User: The target is a DUF493 family protein from a Myxococcales bacterium, possibly just one domain of it, and the binder is an antibody Fv.

Target: MTSTPTPPHPRTAPSRDALLAVHDFPGEFIIKVFGPGPEQSDFNTRAAALAREVIRDEARITTRERVTPSGAKVCVTLEMHVLTVEEVEQVYARLYTLRDLLMIL

Starting binder: VH: QVQLVESGPALVKPTQTLTLTCSFSGFSKKSKGYTISWIRQPPGKALEWLALINGADTKEYSSSLKTRLTISKDTSKSQVVLTMTNMDPVDTATYYCARNDDRHDGLTLDLDLWGRGTLVTVSS VL: QPVLTQPPSASGTPGQRVTISCSGSSSIIRDSEISWYQQVPGTAPKLLIYGNFDTLSGVPDRFSGSKSATSASLAISGLQSEDEADYYCAALDITDYFDVVFGGGTKLTVL

Modelled complex:
């Protein structure tokens, strides 16, 4: 059995201090979420729905998708008008429940 | 005008930890939220991406180096900090920080603004 | 072996059209948007092409990009002496892990 390095960097909630230092609230906020493409999963629909559980006003959120040419992956772009830093924290917390999440930016 | 400036140059001994800072000059508040990457280039060799951090404190690391790397933002000083442990002479390189244009959809990393680079030499 | 393969060198005379290739697996080339960087010796890299085909503002329109399933190309028409530099392609690789990958670079000599 080989010793493996300690996983150095698990995904964690965004730093509130970092968010407040570089973003204005209320303000515009963009999150990109990467996962399996729509031929393999409903990841795109689940990601958008999770964000809309927090940002309930449809006028404050637009979702866009870009599927890779092979169909293997999708990038869901969440363009939000957020009122508070707590809304951003809640969106990230919901998105981290996606077990098939490949990356979030 | 917006500029990125790396700290250094630096001379470190094998096994020591390298700490580099990337300072923002001329940045607006919005510009501080862009994704910043670190990239290195050994003398005469290719570019190698190391890590990135965005305005939500989301981080990614090179899969081959991630056990040695830590990236963070120090927003009080308008800096991004890279730490790399257990330095070895093969880590001698010019280290760059660069900004990604986050507005593009899809699977892309478009580094549209680069620092001047800083030489890190690991003694033998 | 590098994930993205470029020829180590290329050359041309002023006025010629040269191309620099960047090849790799279809899981990377097809599914990533390729960017191209120019590096004049002693300076930081400079973004030329993003999104496979789009030139950055201020980049001469004689630079262009193209892509197929396993290869991307940078073309330079009307070659000029100031085009002598190293050129790198770049892509994202999320086959197994998240990585940003660069090609090995191509040294372009203008004769």
């Amino acid at each position: 059995m080989t010793s493996t390095p300690t996983p150095p960097h698990p995904r964690t909630a965004p730093s509130r201090d970092a968010l407040l230092a570089v973003h204005d609230f209320p303000g515009e906020f963009i999150i990109k979420v990467f996962g399996p493409g729509p031929e393999q999963s409903d990841f795109n629909t689940r990601a958008a729905a999770l964000a809309r559980e927090v940002i309930r006003d449809e006028a404050r959120i637009t979702t866009r998708e870009r599927v890779t040419p092979s169909g293997a992956k999708v990038c869901v772009t969440l363009e939000m008008h957020v009122l508070t830093v707590e809304e951003v924290e809640q969106v990230y917390a919901r998105l981290y429940t996606l077990r098939d999440l490949l990356m979030i930016l | 005008q917006v500029q990125l400036v790396e700290s250094g140059p630096a001379l470190v001994k094998p096994t020591q930890t390298l700490t580099l800072t990337c300072s923002f000059s001329g940045f607006s508040k919005k510009s501080k939220g862009y994704t910043i990457s670190w990239i290195r280039q050994p003398p005469g060799k290719a570019l190698e991406w190391l890590a990135l951090i965005n305005g939500a404190d989301t981080k990614e690391y090179s899969s081959s180096l991630k056990t040695r790397l830590t990236i963070s933002k120090d927003t009080s000083k308008s800096q991004v900090v890279l730490t790399m442990t257990n330095m070895d002479p093969v880590d001698t390189a010019t280290y760059y920080c660069a900004r990604n244009d986050d507005r593009h959809d899809g699977l892309t990393l478009d580094l549209d603004l680069w620092g001047r680079g800083t030489l890190v030499t690991v003694s033998s | 072996q590098p994930v993205l393969t470029q020829p180590p060198s290329a050359s041309g005379t002023p006025g010629q059209r040269v191309t620099i290739s960047c090849s790799g697996s279809s899981s990377i080339i097809r599914d990533s948007e390729i960017s191209w960087y120019q590096q004049v010796p002693g300076t930081a890299p400079k973004l030329l092409i993003y999104g496979n085909f789009d030139t950055l503002s201020g980049v001469p329109d004689r630079f262009s990009g193209s892509k197929s399933a396993t290869s991307a190309s940078l073309a330079i028409s009307g070659l000029q002496s100031e085009d002598e530099a190293d050129y790198y392609c770049a892509a994202l690789d999320i086959t197994d892990y998240f990585d940003v990958v660069f090609g090995g670079g191509t040294k372009l000599t203008v004769l």

Where does it sit?

Advisor: It is modelled across the target's strands, around K32, R64, R66 and K73, and reaches the N-terminal loop and nearby helices. All structures and outcomes here are computed, with no experimental confirmation. Binder residues carry VH or VL and are numbered sequentially along each chain; unprefixed residues are the target's. The parent is the best design so far.

User: Does VH D105E/G106K/L107V weaken the hold on the target?

Advisor: Yes, the predicted hold is far weaker. In the parent, VH D105 forms a salt bridge with R64 and a hydrogen bond to T77, VH G106 grazes F34 and R66, and VH L107 rests on F34. The variant has no reliable pose, so the cause is unclear, though a lysine near R66 could be repelled.

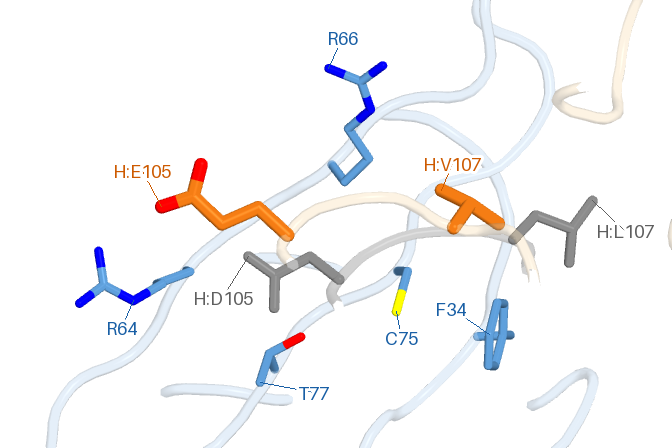
VH D105E and L107V near F34, R64, R66 and T77, with old side chains gray, new ones orange and target residues blue. Here and below, any dashes link polar atoms that lie close in one sampled model; the discussion ignores those that don't recur across predictions.

User: Should I prioritize VL I94F?

Advisor: Yes, predicted binding rises, and this becomes the parent. The isoleucine touches K73, while the larger ring also reaches L102, probably burying more nonpolar surface. The pose shifts too, bringing VH L107 against K73 and V74 and costing contacts with H9.

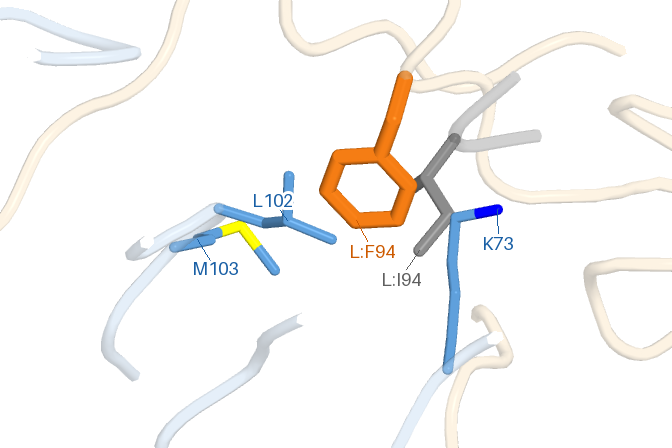
VL I94F beside K73, L102 and M103.

User: Does VH G55M/D57G/L107V bind more tightly or more loosely than the parent?

Advisor: Neither; it is predicted to bind about as well, so the parent stays. VH M55 gains a backbone hydrogen bond to H23, while VH G57 loses S15. VH V107 keeps the leucine's contacts with T68, K73, V74 and C75 but drops F34. Gains and losses may cancel.

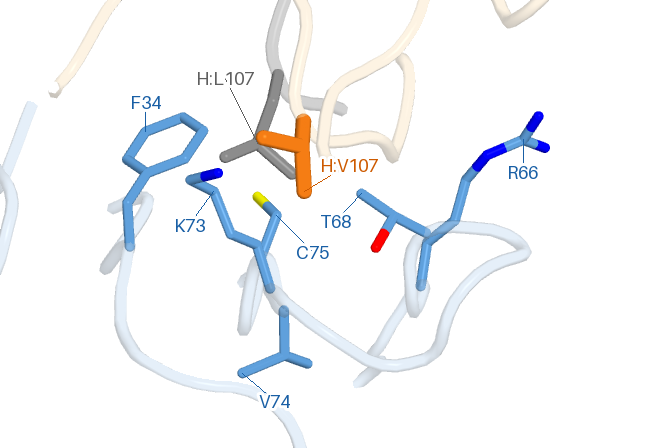
VH L107V among F34, T68, K73, V74 and C75.

User: Compare VH D105V with the parent: which binds more tightly?

Advisor: The parent, by prediction. Valine gives up the R64 salt bridge and the hydrogen bonds to T77 and R66, and only brushes K32. This lone edit suggests that the basic patch wants the aspartate's charge and hydrogen bonding.

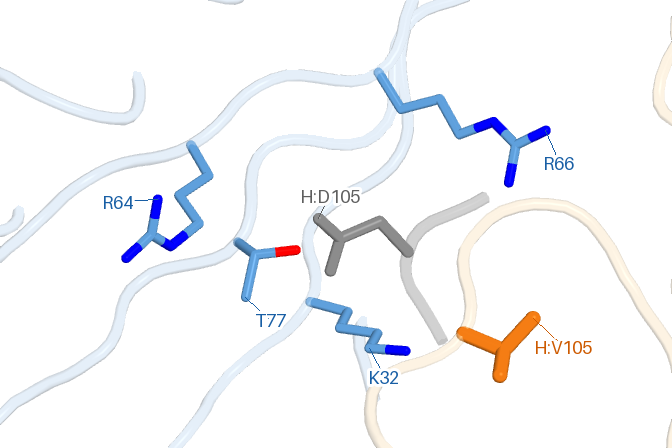
VH D105V near K32, R64, R66 and T77.

User: Say what VL N52L does to the interaction.

Advisor: Nothing notable is predicted, and it is not kept. Leucine lies against P69, which asparagine hardly reaches, but VH L107 loses K73. Extra packing on this loop seems to add little.

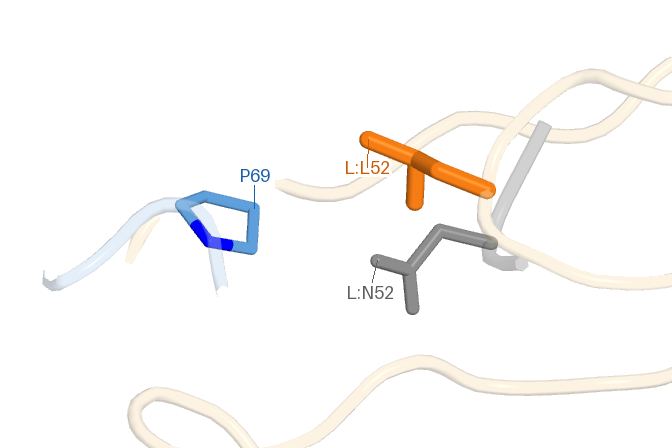
VL N52L beside P69.

User: Would swapping the parent for VH L107R with VL N52W/F98M be an improvement?

Advisor: No, a predicted setback. VH R107 trades the leucine's packing around F34 and V74 for a place beside R66, whose like charge probably repels it. VL W52 leans on P69 and VL M98 keeps the contact with M103, so the arginine is the likeliest cause, though it is not isolated.

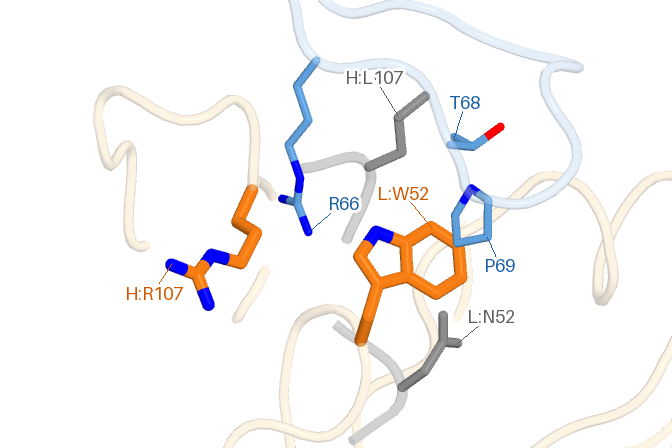
VH L107R and VL N52W near R66, T68 and P69, with the old binder laid onto the new pose.

User: Does VH T58I with VL Y97G weaken the hold?

Advisor: No, the predicted hold is firmer, and both edits carry forward. The threonine only skims Y92, Y96 and I104, whereas isoleucine nestles against A13, P14 and Y92, a suitably nonpolar setting. VL G97 gives up the tyrosine's contact with H9, which VH Y61 and VH L69 now engage. Either edit could be responsible.

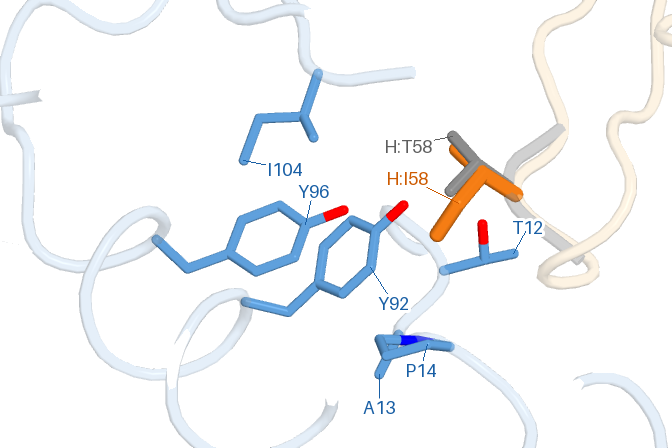
VH T58I among A13, P14, Y92, Y96 and I104.

User: Should I prioritize VH L107V with VL E33D?

Advisor: Yes, predicted binding rises, making this the parent. VH V107 again keeps the leucine's contacts except F34. The shorter VL D33 loses the R66 salt bridge, while VL D31 gains one with K73. That exchange may help, but the contacts do not clearly explain the gain.

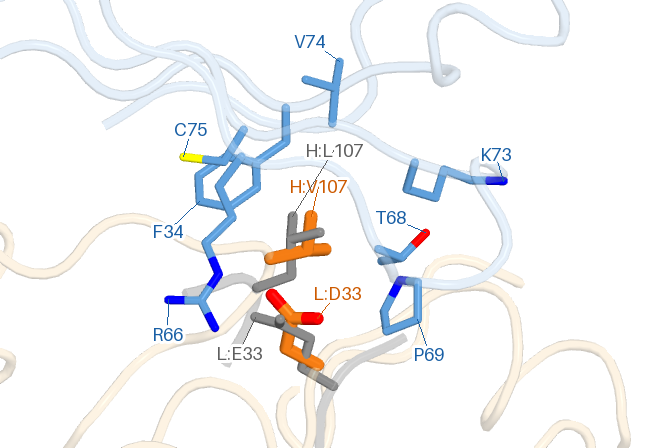
VH L107V and VL E33D near R66, T68, K73 and V74.

User: Is VH R103Q with VL G51Y tighter or looser?

Advisor: Neither; predicted binding is about the same, and the parent stands. VH R103 scarcely meets R64, so glutamine has little to lose. VL Y51 replaces the glycine's backbone hydrogen bond to R66 with packing, apparently an even trade.

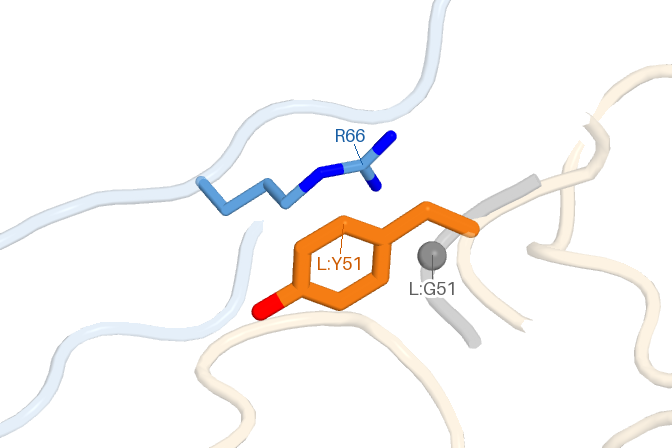
VL G51Y beside R66.

User: Which binds more tightly, VL S32T/G51S or the parent?

Advisor: They look equivalent in the predictions, so neither edit is kept. VL T32 grazes T68 just as serine does, and VL S51 loses the backbone bond to R66. VL D33 gains a salt bridge with R66 as VL D31 loses its own with K73, perhaps balancing out.

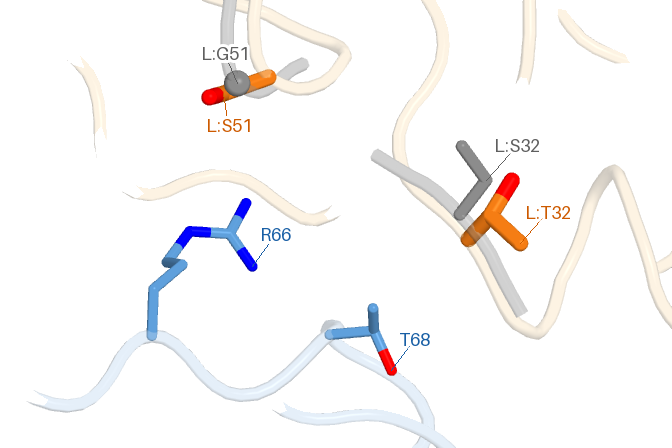
VL S32T and G51S near R66 and T68.

User: What does VH V107D with VL F94V do?

Advisor: It loosens the predicted interaction. VH D107 touches F34 but abandons T68, K73, V74 and C75, and the smaller VL V94 no longer reaches L102. Both edits remove nonpolar packing, so either may contribute.

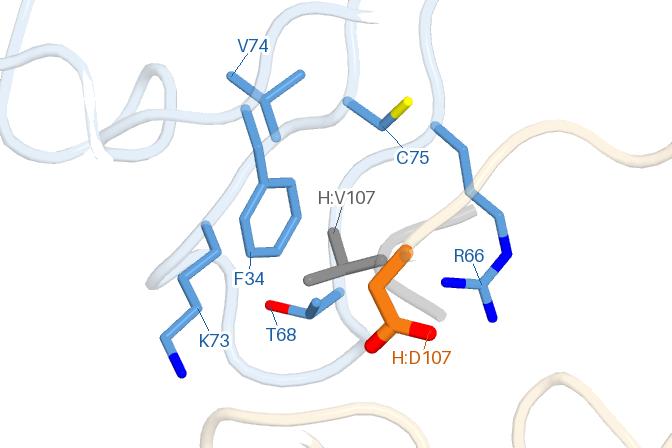
VH V107D near F34, T68, K73, V74 and C75.

User: Would switching to VH I58V/D102S/D105Y be an improvement?

Advisor: No, the predictions show a setback. VH V58 keeps Y92 but loses A13 and P14, and VH S102 loses a backbone bond to K32. VH Y105 lies against R64 and T77 and hydrogen-bonds to E79, yet cannot replace the salt bridge. All three losses could matter.

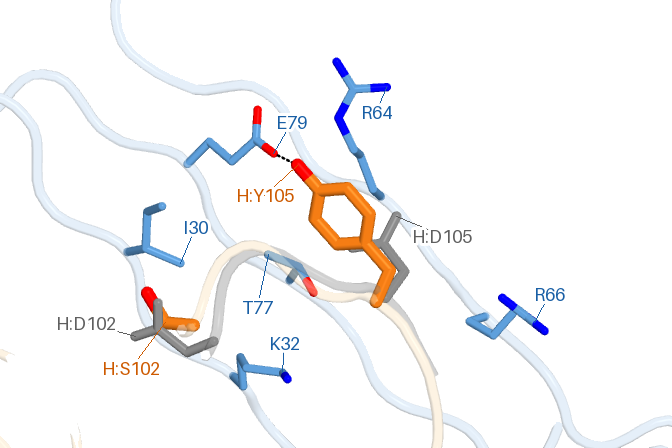
VH D102S and D105Y near K32, R64, T77 and E79.

User: Does VL D33N reduce the hold?

Advisor: Yes, the predicted hold is far weaker. The aspartate only brushes R66, T68 and P69, and asparagine only P69, so direct contacts explain little. The two are nearly the same size, which points to the negative charge mattering near R66. VL D31 also loses its salt bridge with K73.

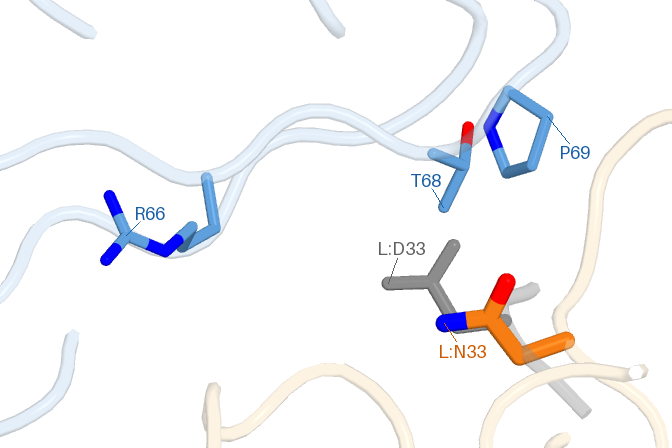
VL D33N near R66, T68 and P69.

User: Should I prioritize VH D57E with VL F94P?

Advisor: No, predicted binding falls steeply. VH E57 keeps S15 and A18 and adds a backbone bond to T12. VL P94 loses L102 and may distort its loop, and VH D105 loses its bond to T77. Proline is the likelier cause, though it is not tested alone.

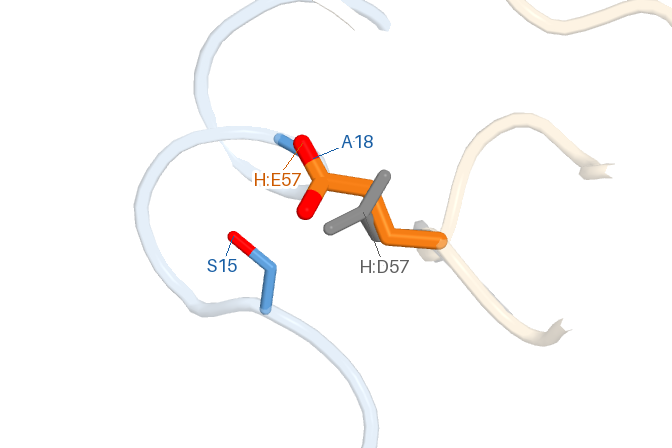
VH D57E beside S15 and A18.

User: Is VH L52F/V107F with VL D31P tighter or looser?

Advisor: Looser, by prediction. VH F52 adds M103 to its contact with L105, and VH F107 gains F34 and L102 while losing C75. VL P31 exchanges the K73 salt bridge for a backbone bond to T68. The added bulk or the proline may outweigh the extra packing.

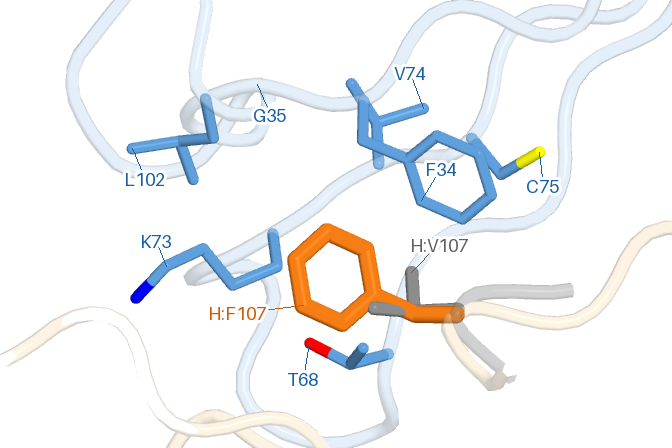
VH V107F among F34, T68, K73, V74 and L102.

User: Compare VH A56V/D105V with the parent.

Advisor: The parent is predicted to bind far more tightly. VH V56 adds P14 and F29 but loses the alanine's backbone bond to S15, and VH I58 slips off A13 and P14. VH V105 forfeits the R64 salt bridge and the T77 bond. That edit hurts alone in an earlier round, making it the stronger suspect.

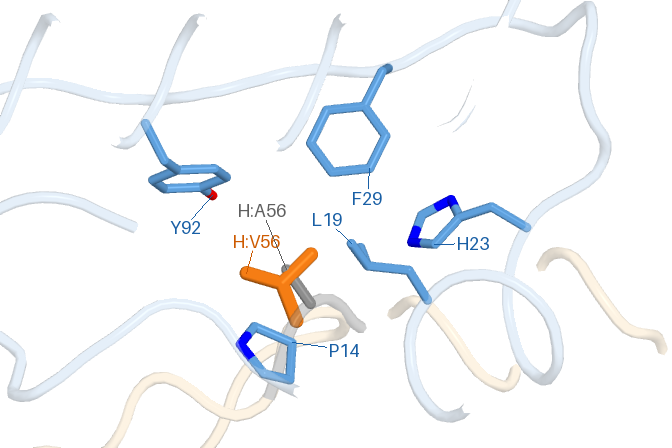
VH A56V near P14, L19, F29 and Y92.

User: What does VH A56V/G106Y with VL D31S do?

Advisor: It tightens the predicted interaction and becomes the parent. VH V56 keeps L19 and gains P14, losing S15 and Y92. VH Y106 lies against R66, which glycine barely reaches, and aromatic rings often pair well with arginine. VL S31 holds K73 with a hydrogen bond in place of a salt bridge, and VH E60 gains a salt bridge with R11. No single edit can take the credit.

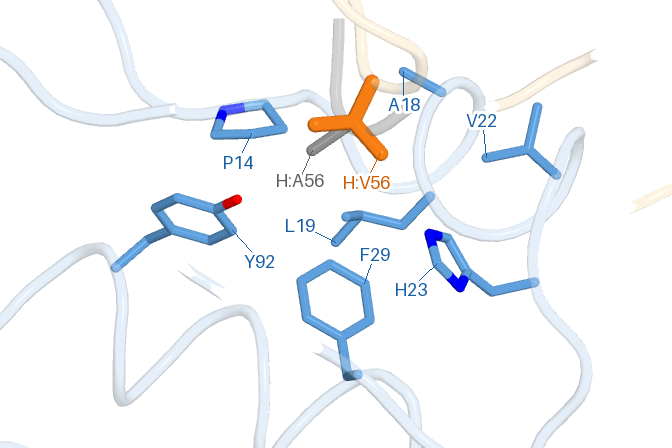
VH A56V near P14, L19, F29 and Y92.

User: Would swapping the parent for VH K29L/D105G be an improvement?

Advisor: No, it is a predicted setback. VH L29 loses the lysine's salt bridge with D24 and its packing against V22 and H23. VH G105 loses salt bridges with K32 and R64 and the bond to T77. Removing these charge pairs probably explains the drop.

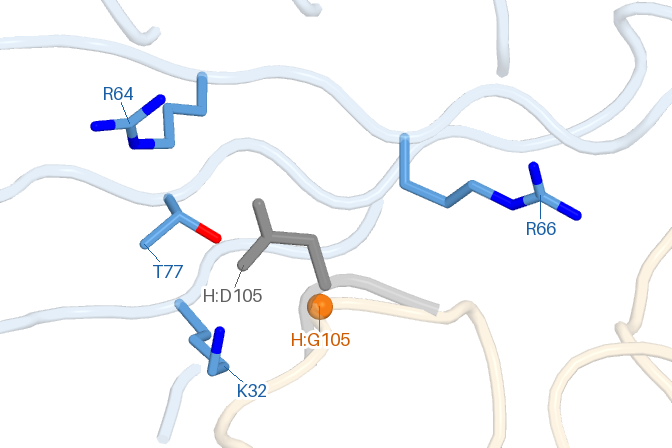
VH D105G near K32, R64, R66 and T77.

User: Which design is best overall, and what does this target want?

Advisor: The best carries VH A56V/T58I/G106Y/L107V and VL D31S/E33D/I94F/Y97G. It has a confidently modelled interface and is predicted to bind far better than the start.

Best design: VH: QVQLVESGPALVKPTQTLTLTCSFSGFSKKSKGYTISWIRQPPGKALEWLALINGVDIKEYSSSLKTRLTISKDTSKSQVVLTMTNMDPVDTATYYCARNDDRHDYVTLDLDLWGRGTLVTVSS VL: QPVLTQPPSASGTPGQRVTISCSGSSSIIRSSDISWYQQVPGTAPKLLIYGNFDTLSGVPDRFSGSKSATSASLAISGLQSEDEADYYCAALDFTDGFDVVFGGGTKLTVL

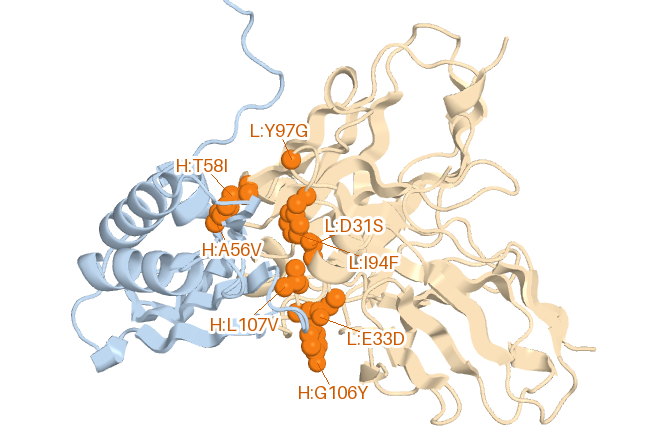
The final complex, with the target pale blue, the binder pale orange and side chains that differ from the start as orange spheres.

The predictions favor aspartates facing the basic strands: VH D105 for K32, R64 and T77, and VL D33 for R66. They also favor nonpolar packing, with VL F94 against K73 and L102 and, on evidence from combined edits, VH I58 against P14 and Y92 and a compact VH V107 against F34, T68 and V74. VH V56, VH Y106 and VL S31 help as a set, and VH K29 supplies a positive partner for D24.

Avoid replacing VH D105 or neutralizing VL D33. Designs with a charge at VH 107, a lysine at VH 106, or valine or proline at VL 94 also fare worse in the predictions, though always alongside other edits. VL 51 and VL 52 tolerate some change with no predicted gain.